# Mutating a nanobody against a DUF504 domain-containing protein

The target is a DUF504 domain-containing protein from the TACK group.

Target sequence: MVFTIRNFLNMLKWSKKENPSKYRIIYLSRGAPNDREELTADAITGIYSRGFEYERRGKKVYIPYHRIIKIENIETGEIVYKSVKHLGKY

Starting nanobody, numbered sequentially along the chain: QVQLVESGGGLVQPGRSLRLSCAASGYLLEVNLVAWYRQAPGKQRELVASISSRGRADYADSVKGRFTISRDNGKNTVYLQMNSLKPEDTAVYYCNVHGYNYWGQGTQVTVSS

Modelled complex:
């Protein structure tokens, strides 16, 4: 199966082996410190064709996949995904 | 900008309780894996307890049954309730996002024999 962020997030949601709380998603967010925000994958409430949804301060927030800078395993340090289009900024 | 501030430490007798607080600014604790660590003089920093975004807690064997980690999302704050304190719990306590390099000053807990 070809890697996509959507397929990876769905795998984490349904896997009996992987723990979503051990995967950190970092995305571009204007105005946040270093223009970045972070969550662990277990915080995701919806996975869609072009983005994911999570609850932030009681409100649903939709993040398009193209905003994702990096996905990493916080226990092993493995980089699952890293965006190349933000190299000079982040 | 990202700041984690620990508080609630102190000097207590064995068998007593303390409640530590970790307040964050610039970083949303409720959607991340947050942990308490401790470091005694001459020892490596060790993981004490963690809480996931879904509220699942894990504990080091040395504190199971005595310590409880919890979170108040409205205050962006994580707590460590420490009961039945022992002299070996003496350490500086830090909160941190697991695998992250933002550390606060910590809060000293001293359990005198």
């Amino acid at each position: 199966m070809v890697f996509t962020i959507r397929n990876f997030l769905n795998m984490l949601k349904w896997s009996k082996k992987e723990n979503p709380s051990k995967y950190r998603i970092i995305y571009l967010s204007r105005g946040a410190p270093n223009d970045r925000e972070e969550l662990t994958a277990d915080a995701i409430t919806g996975i869609y064709s072009r983005g994911f949804e999570y609850e932030r301060r009681g409100k649903k927030v939709y993040i398009p996949y193209h905003r994702i800078i990096k996905i990493e395993n916080i226990e092993t340090g493995e980089i699952v995904y890293k965006s190349v289009k933000h190299l000079g900024k982040y | 900008q990202v700041q984690l501030v620990e508080s609630g430490g102190g000097l207590v007798q064995p068998g007593r309780s303390l409640r530590l607080s970790c307040a964050a600014s610039g970083y949303l604790l409720e959607v991340n894996l947050v942990a308490w660590y401790r470091q005694a003089p001459g020892k490596q920093r060790e993981l004490v307890a963690s809480i996931s975004s879904r509220g699942r807690a894990d504990y080091a064997d040395s504190v199971k049954g005595r310590f409880t980690i919890s979170r108040d999302n409205g205050k962006n704050t994580v707590y460590l309730q420490m009961n039945s304190l022992k002299p070996e719990d003496t350490a500086v306590y830090y909160c941190n996002v697991h695998g992250y390099n933002y550390w606060g000053q910590g809060t000293q807990v001293t359990v005198s024999s």

All structures and outcomes here are computed predictions, and none is confirmed by experiment.

## Arg56 to Lys

If the binder's Arg56 becomes Lys, is the mutation worth keeping? Not especially; predicted binding barely changes. Neither side chain at this CDR2 position makes a lasting contact with the target, which probably explains the indifference. The starting design remains the template, the best design so far, on which each mutant is built and against which it is judged.

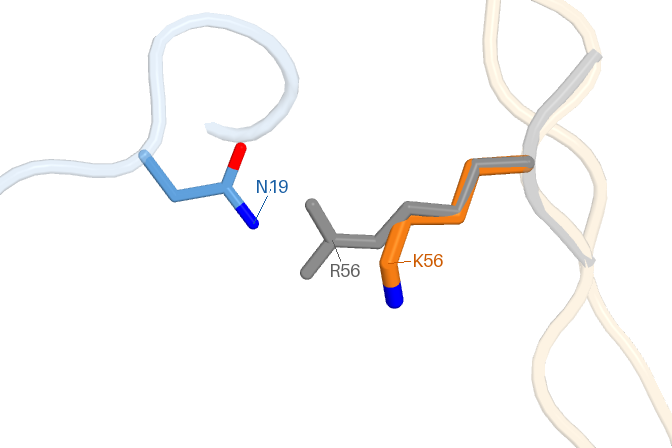
Binder Arg56 to Lys beside target Asn19, with the old side chain gray, the new one orange and the target blue. Only one of the repeated predictions is pictured each time, with dashes for its possible hydrogen bonds; only those that persist from model to model count as bonds in the text.

## Ser52 to Thr and Gly99 to Pro

Would Ser52 to Thr with Gly99 to Pro be a gain or a loss for binding? A large predicted loss. In the template, Ser52 in CDR2 grazes target Ser21 and Asp42, and Gly99 in CDR3 grazes target Arg24 and Ile74. The mutant cannot be placed reliably on the target. Proline may restrict a loop that needs glycine's flexibility, but neither mutation is tested alone.

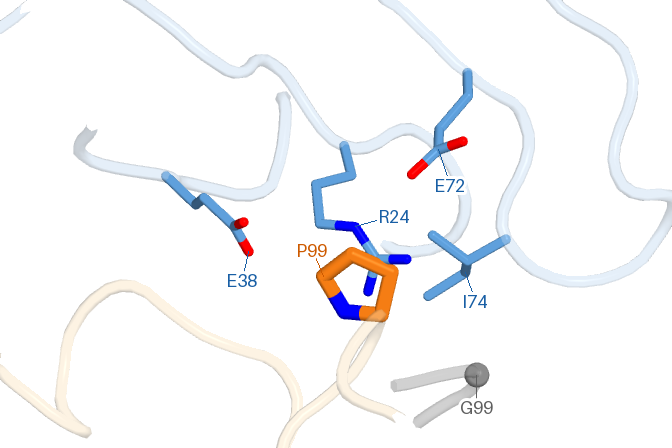
Gly99 to Pro, overlaid on the template's pose, with target Arg24, Glu38, Glu72 and Ile74.

## Leu28 to Ile

Would the nanobody bind better or worse after Leu28 to Ile? Far worse, by prediction. Leu28 in CDR1 rests against target Arg56 and Arg57, whereas isoleucine reaches only the first. Arginine's long stem offers a nonpolar surface, and a side chain that branches closer to the backbone seems to fit it less well.

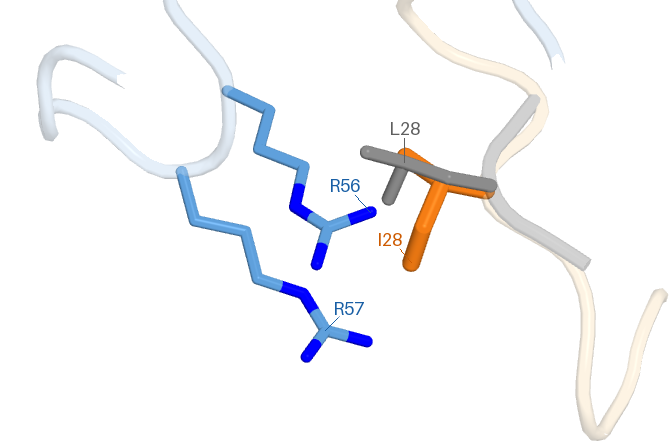
Leu28 to Ile with target Arg56 and Arg57.

## Tyr27 to Phe

Does binding survive Tyr27 to Phe intact? No, it is predicted to weaken. Tyr27 in CDR1 lies against target Glu38 and hydrogen-bonds to it, while phenylalanine holds no steady contact. The binder's Asn32 also loses its contacts with target Glu38 and Leu39, so the tyrosine hydroxyl appears to help seat more of the loop than its own position.

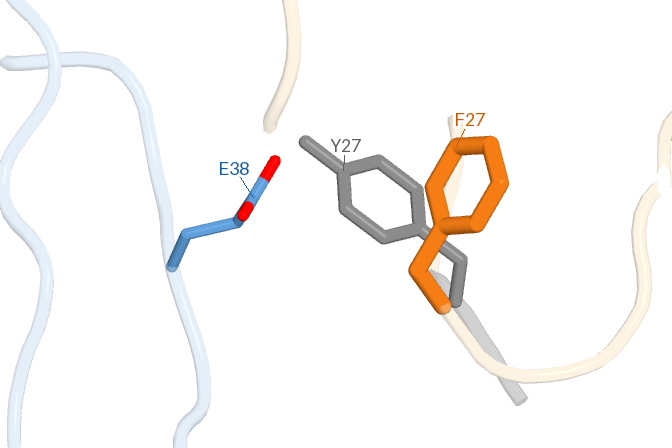
Tyr27 to Phe with target Glu38.

## Leu28 to Ile, Glu30 to Ile and Arg56 to Gln

Are Leu28 to Ile, Glu30 to Ile and Arg56 to Gln worth adopting together in the binder? No, computed binding declines sharply. No dependable pose emerges. The template's Glu30 hydrogen-bonds to the backbone of target Arg57, which an isoleucine side chain cannot do. However, Leu28 to Ile is very costly alone, so the effect of the other mutations is unknown.

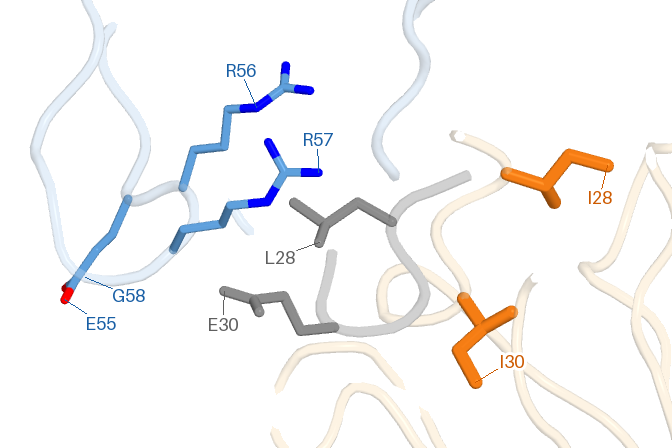
Leu28 to Ile and Glu30 to Ile, overlaid on the template's pose, with target Glu55 through Gly58.

## Leu28 to His, Leu33 to Phe and Tyr100 to Trp

Do Leu28 to His, Leu33 to Phe and Tyr100 to Trp add up to a gain or a loss? A large loss in modelled binding. His28 forms hydrogen bonds to target Glu37 and Arg56 but gives up leucine's contact with target Arg57. Phe33 keeps target Ile74 and loses target Lys22. Trp100, like tyrosine, only brushes the target.

The binder's Glu30 and Asn32 also gain packing, against target Arg56 and Glu38 respectively. With contacts both added and removed, the size of the loss has no clear explanation.

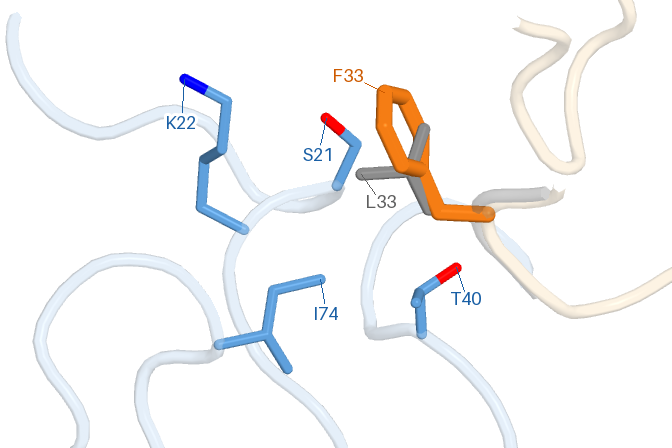
Leu33 to Phe with target Ser21, Lys22, Thr40 and Ile74.

## Arg54 to Gly

Is binding better or worse after Arg54 to Gly? Much worse, the prediction says. Arg54 in CDR2 leans on target Asp42 and hydrogen-bonds to the target backbone at Asp42 and Ile44. Glycine has no side chain to donate such bonds and may also loosen the loop. Either effect could explain why this mutant finds no convincing position on the target.

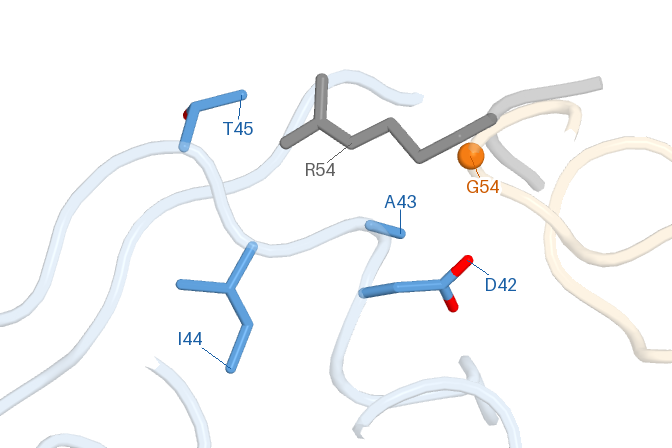
Arg54 to Gly with target Asp42, Ala43, Ile44 and Thr45.

## Asn32 to Asp

Does binding come through Asn32 to Asp intact? No, it is expected to weaken greatly. Asn32 in CDR1 hydrogen-bonds to the backbone of target Glu38 and touches target Leu39; with aspartate, the pose becomes uncertain. The shapes are similar, so the likely trouble is the exchange of an amide donor for a negative charge beside an acidic target residue.

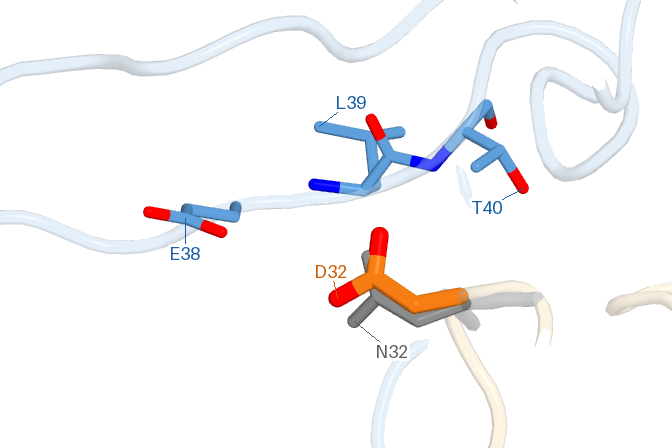
Asn32 to Asp, overlaid on the template's pose, with target Glu38, Leu39 and Thr40.

## Tyr27 to Glu and Asn32 to Ser

If Tyr27 to Glu and Asn32 to Ser are adopted, are they worth keeping? No, predicted binding falls steeply. Both original residues hydrogen-bond to target Glu38, and the mutant has no trustworthy pose. Glutamate may repel that residue and serine may be too short to reach it, but their effects cannot be separated here.

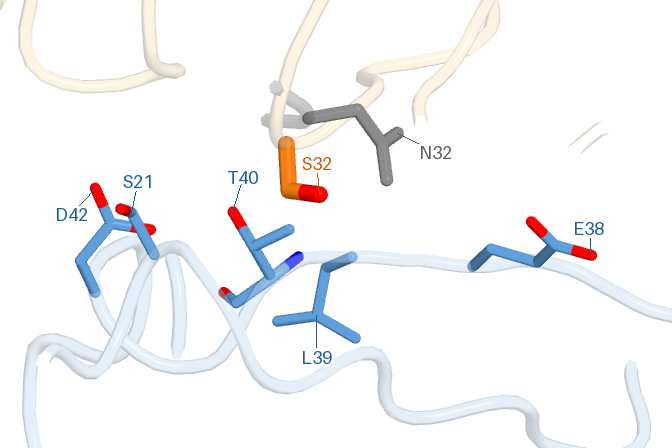
Asn32 to Ser, overlaid on the template's pose, with target residues including Glu38, Leu39 and Thr40.

## Leu28 to Pro and Ser52 to Val

Would Leu28 to Pro with Ser52 to Val bring a gain or a loss? A heavy loss in computed binding. The complex is too uncertain to reveal new contacts. Proline could bend CDR1 and remove leucine's packing against target Arg56 and Arg57, though valine in place of the lightly engaged Ser52 may also contribute.

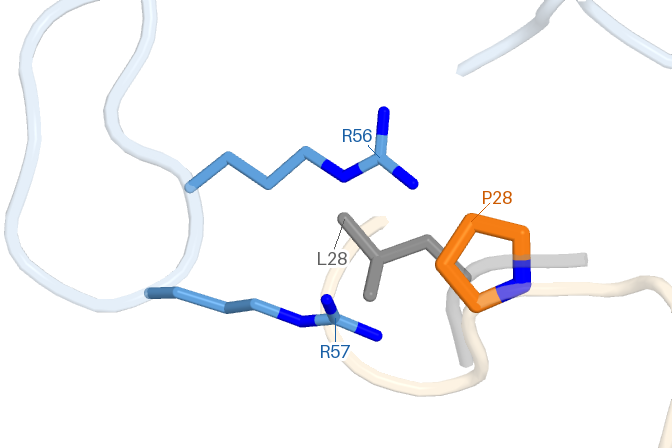
Leu28 to Pro with target Arg56 and Arg57.

## Tyr27 to Pro

Would the nanobody bind better or worse after Tyr27 to Pro? Far worse, as modelled. The mutant does not settle into a reliable pose. Proline offers target Glu38 neither a hydroxyl nor an aromatic ring, and it constrains the backbone, which may be why it costs more than phenylalanine.

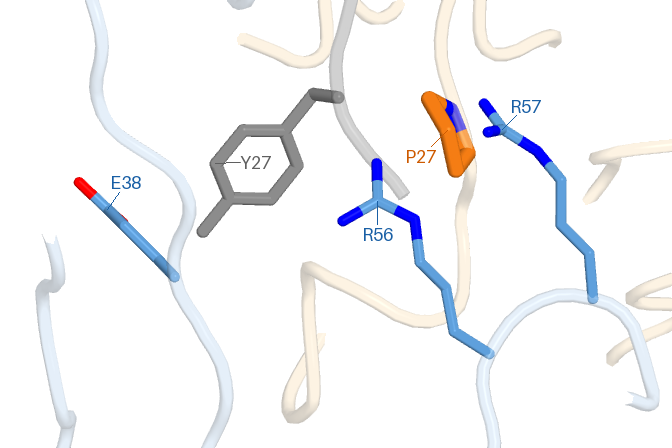
Tyr27 to Pro, overlaid on the template's pose, with target Glu38, Arg56 and Arg57.

## Tyr27 to Asn, Val31 to Leu and Ser52 to Leu

Does binding survive Tyr27 to Asn, Val31 to Leu and Ser52 to Leu? No, the prediction is much weaker binding. The template's Val31 nestles among target Leu39, Ala43 and Tyr54 while its backbone hydrogen-bonds to target Thr40. The mutant's placement is unresolved. Leu31 may crowd that site, Asn27 may fall short of target Glu38, and Leu52 adds bulk, but no single cause is isolated.

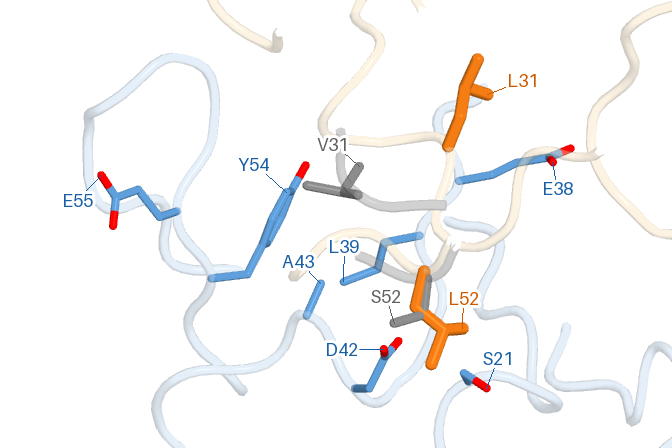
Val31 to Leu and Ser52 to Leu, overlaid on the template's pose, with target residues including Ser21, Leu39, Ala43 and Tyr54.

## Val31 to Leu and Ser53 to Thr

Would Val31 to Leu with Ser53 to Thr be worth keeping? No, modelled binding drops a long way. Ser53 in CDR2 sits against target Ala43 and hydrogen-bonds to its backbone and to target Asp42. Both mutations enlarge residues touching that alanine, so crowding plausibly explains the lack of a credible pose, though either could be responsible. The template is still the starting design.

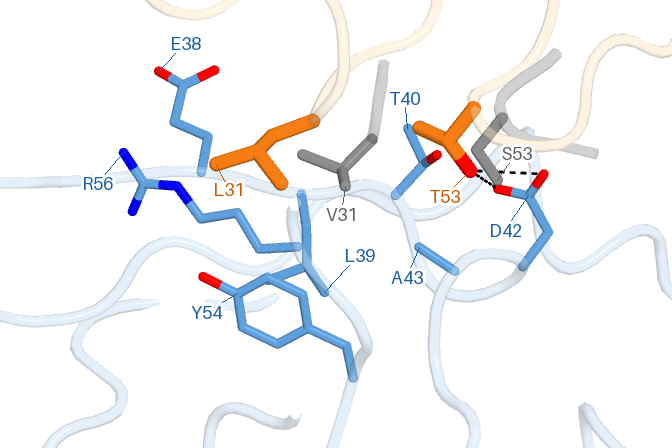
Val31 to Leu and Ser53 to Thr with target residues including Leu39, Thr40, Asp42, Ala43 and Tyr54.

## Ser52 to Thr, Ser53 to Ala and Asn101 to Ser

Are Ser52 to Thr, Ser53 to Ala and Asn101 to Ser a gain or a loss for binding? A predicted gain, and this mutant becomes the template. Thr52 rests against target Ser21, which serine only grazes. Ala53 gives up serine's hydroxyl but stays against target Ala43 and bonds to target Asp42 through its own backbone. Position 101 in CDR3 has no stable contact before or after.

A snugger CDR2 is a reasonable explanation, although no mutation earns the credit alone. Since Thr52 is tolerated here, Pro99 looks the likelier culprit in their earlier pairing.

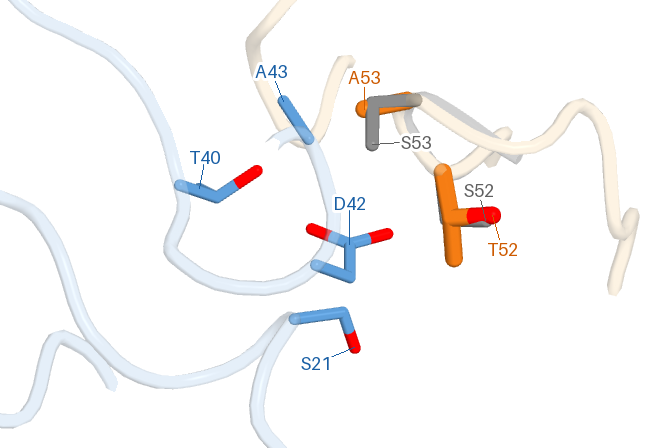
Ser53 to Ala and Ser52 to Thr with target Ser21, Thr40, Asp42 and Ala43.

## His98 to Asn and Gly99 to Arg

Does the nanobody bind better or worse after His98 to Asn and Gly99 to Arg? Better, by prediction, and both CDR3 mutations join the template. Asn98 keeps histidine's contact with target Ile74, loses a backbone hydrogen bond to target Arg24 and gains a bond to target Glu38. Where glycine hardly meets the target, Arg99 lies along target Glu75 and bonds to its backbone.

Elsewhere, the binder's Asn32 adds contacts with target Glu38 and Thr40, and its Ser101 bonds to target Arg24. Hydrogen-bond donors seem to suit these acidic surroundings, though each mutation's share is unknown.

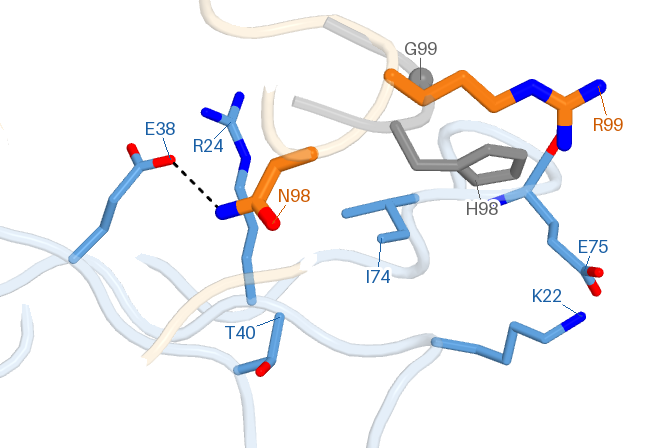
His98 to Asn and Gly99 to Arg with target residues including Arg24, Glu38, Ile74 and Glu75.

## Ala53 to Asp and Tyr100 to Phe

Does binding remain intact after Ala53 to Asp and Tyr100 to Phe? No, it is predicted to weaken severely. The mutant yields no well-defined complex. Asp53 would bring negative charge close to target Asp42. In the current template, Tyr100 touches target Ile74 and hydrogen-bonds to the backbone of target Glu75, a bond phenylalanine may lose. Either mutation could account for the decline.

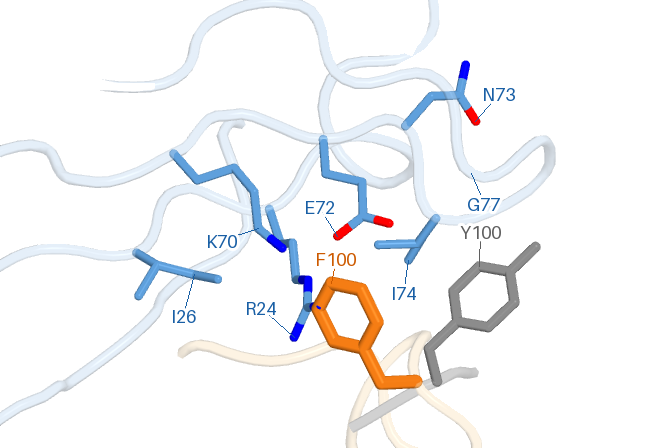
Tyr100 to Phe, overlaid on the template's pose, with target residues including Arg24, Glu72, Asn73 and Ile74.

## Tyr27 to Glu

If Tyr27 to Glu is adopted alone, is it worth keeping? No, computed binding declines greatly. Tyrosine still lies against target Glu38 and bonds to it in the template, whereas the mutant cannot be positioned with confidence. Replacing a donor with a like charge probably turns attraction into repulsion, and the loss does not require the earlier partner, Asn32 to Ser.

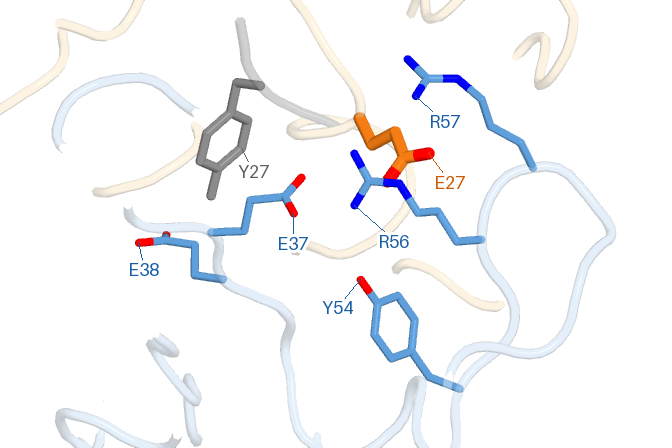
Tyr27 to Glu, overlaid on the template's pose, with target residues including Glu37, Glu38 and Arg56.

## Tyr100 to Arg

Would Tyr100 to Arg be a gain or a loss for binding? A predicted gain, so the mutation is kept. Tyrosine's contacts with target Ile74 and Glu75 disappear, arginine makes no persistent replacement, and the binder's Arg99 stops resting on target Glu75. The contacts do not explain this improvement.

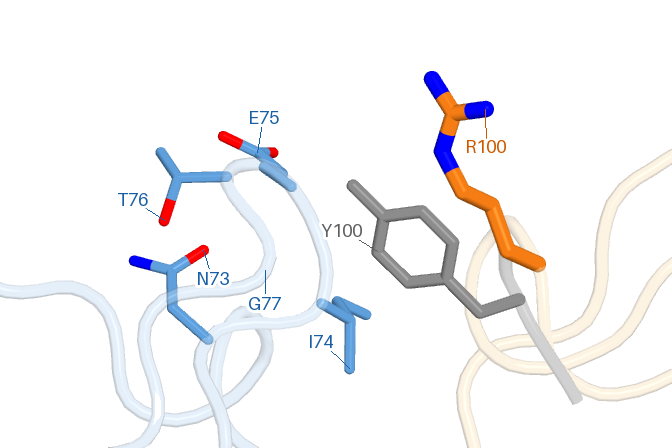
Tyr100 to Arg with target Asn73 through Gly77.

## The resulting design and what the target favors

The best design overall carries Ser52 to Thr, Ser53 to Ala, His98 to Asn, Gly99 to Arg, Tyr100 to Arg and Asn101 to Ser. It is predicted to bind far better than the start, with a confidently modelled interface.

Final sequence: QVQLVESGGGLVQPGRSLRLSCAASGYLLEVNLVAWYRQAPGKQRELVASITARGRADYADSVKGRFTISRDNGKNTVYLQMNSLKPEDTAVYYCNVNRRSYWGQGTQVTVSS

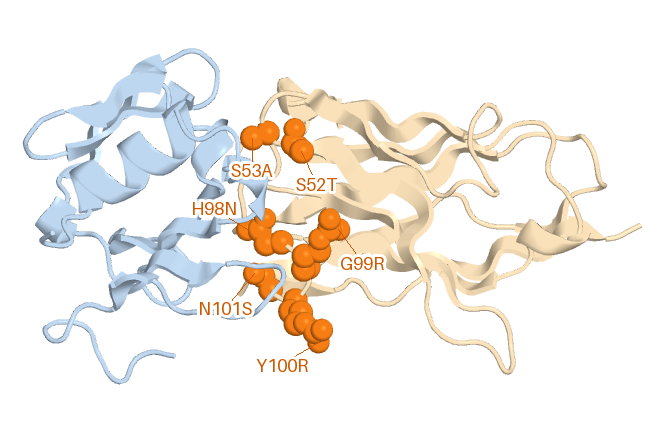
The whole final complex, with the target pale blue, the binder pale orange and side chains that differ from the start as orange spheres.

The predictions favor leaving CDR1 as it is. They prefer tyrosine at binder position 27 and asparagine at 32 to bond with target Glu38, and leucine at 28 against target Arg56. A compact valine at 31 fits among target Leu39, Ala43 and Tyr54 while its backbone pairs with target Thr40.

In CDR2, they favor threonine at 52 against target Ser21, a small residue at 53 against target Ala43, and arginine at 54 to reach the target backbone at Asp42 and Ile44. In CDR3, they favor the small polar side chains of Asn98 and Ser101, both of which end up bonded to target Glu38, with arginines at 99 and 100. The binder's Leu33, Asn98 and Arg99 cover target Ile74. Of the retained mutations, only Tyr100 to Arg is tested alone; the rest are supported as groups.

The predictions argue against acidic side chains facing target Glu38, against removing the hydroxyl at 27 or the side chain at 54, and against proline at 27 or isoleucine at 28. On the weaker evidence of combined mutations, they also discourage proline at 28 or 99, extra bulk at 31, and a larger or acidic residue at 53.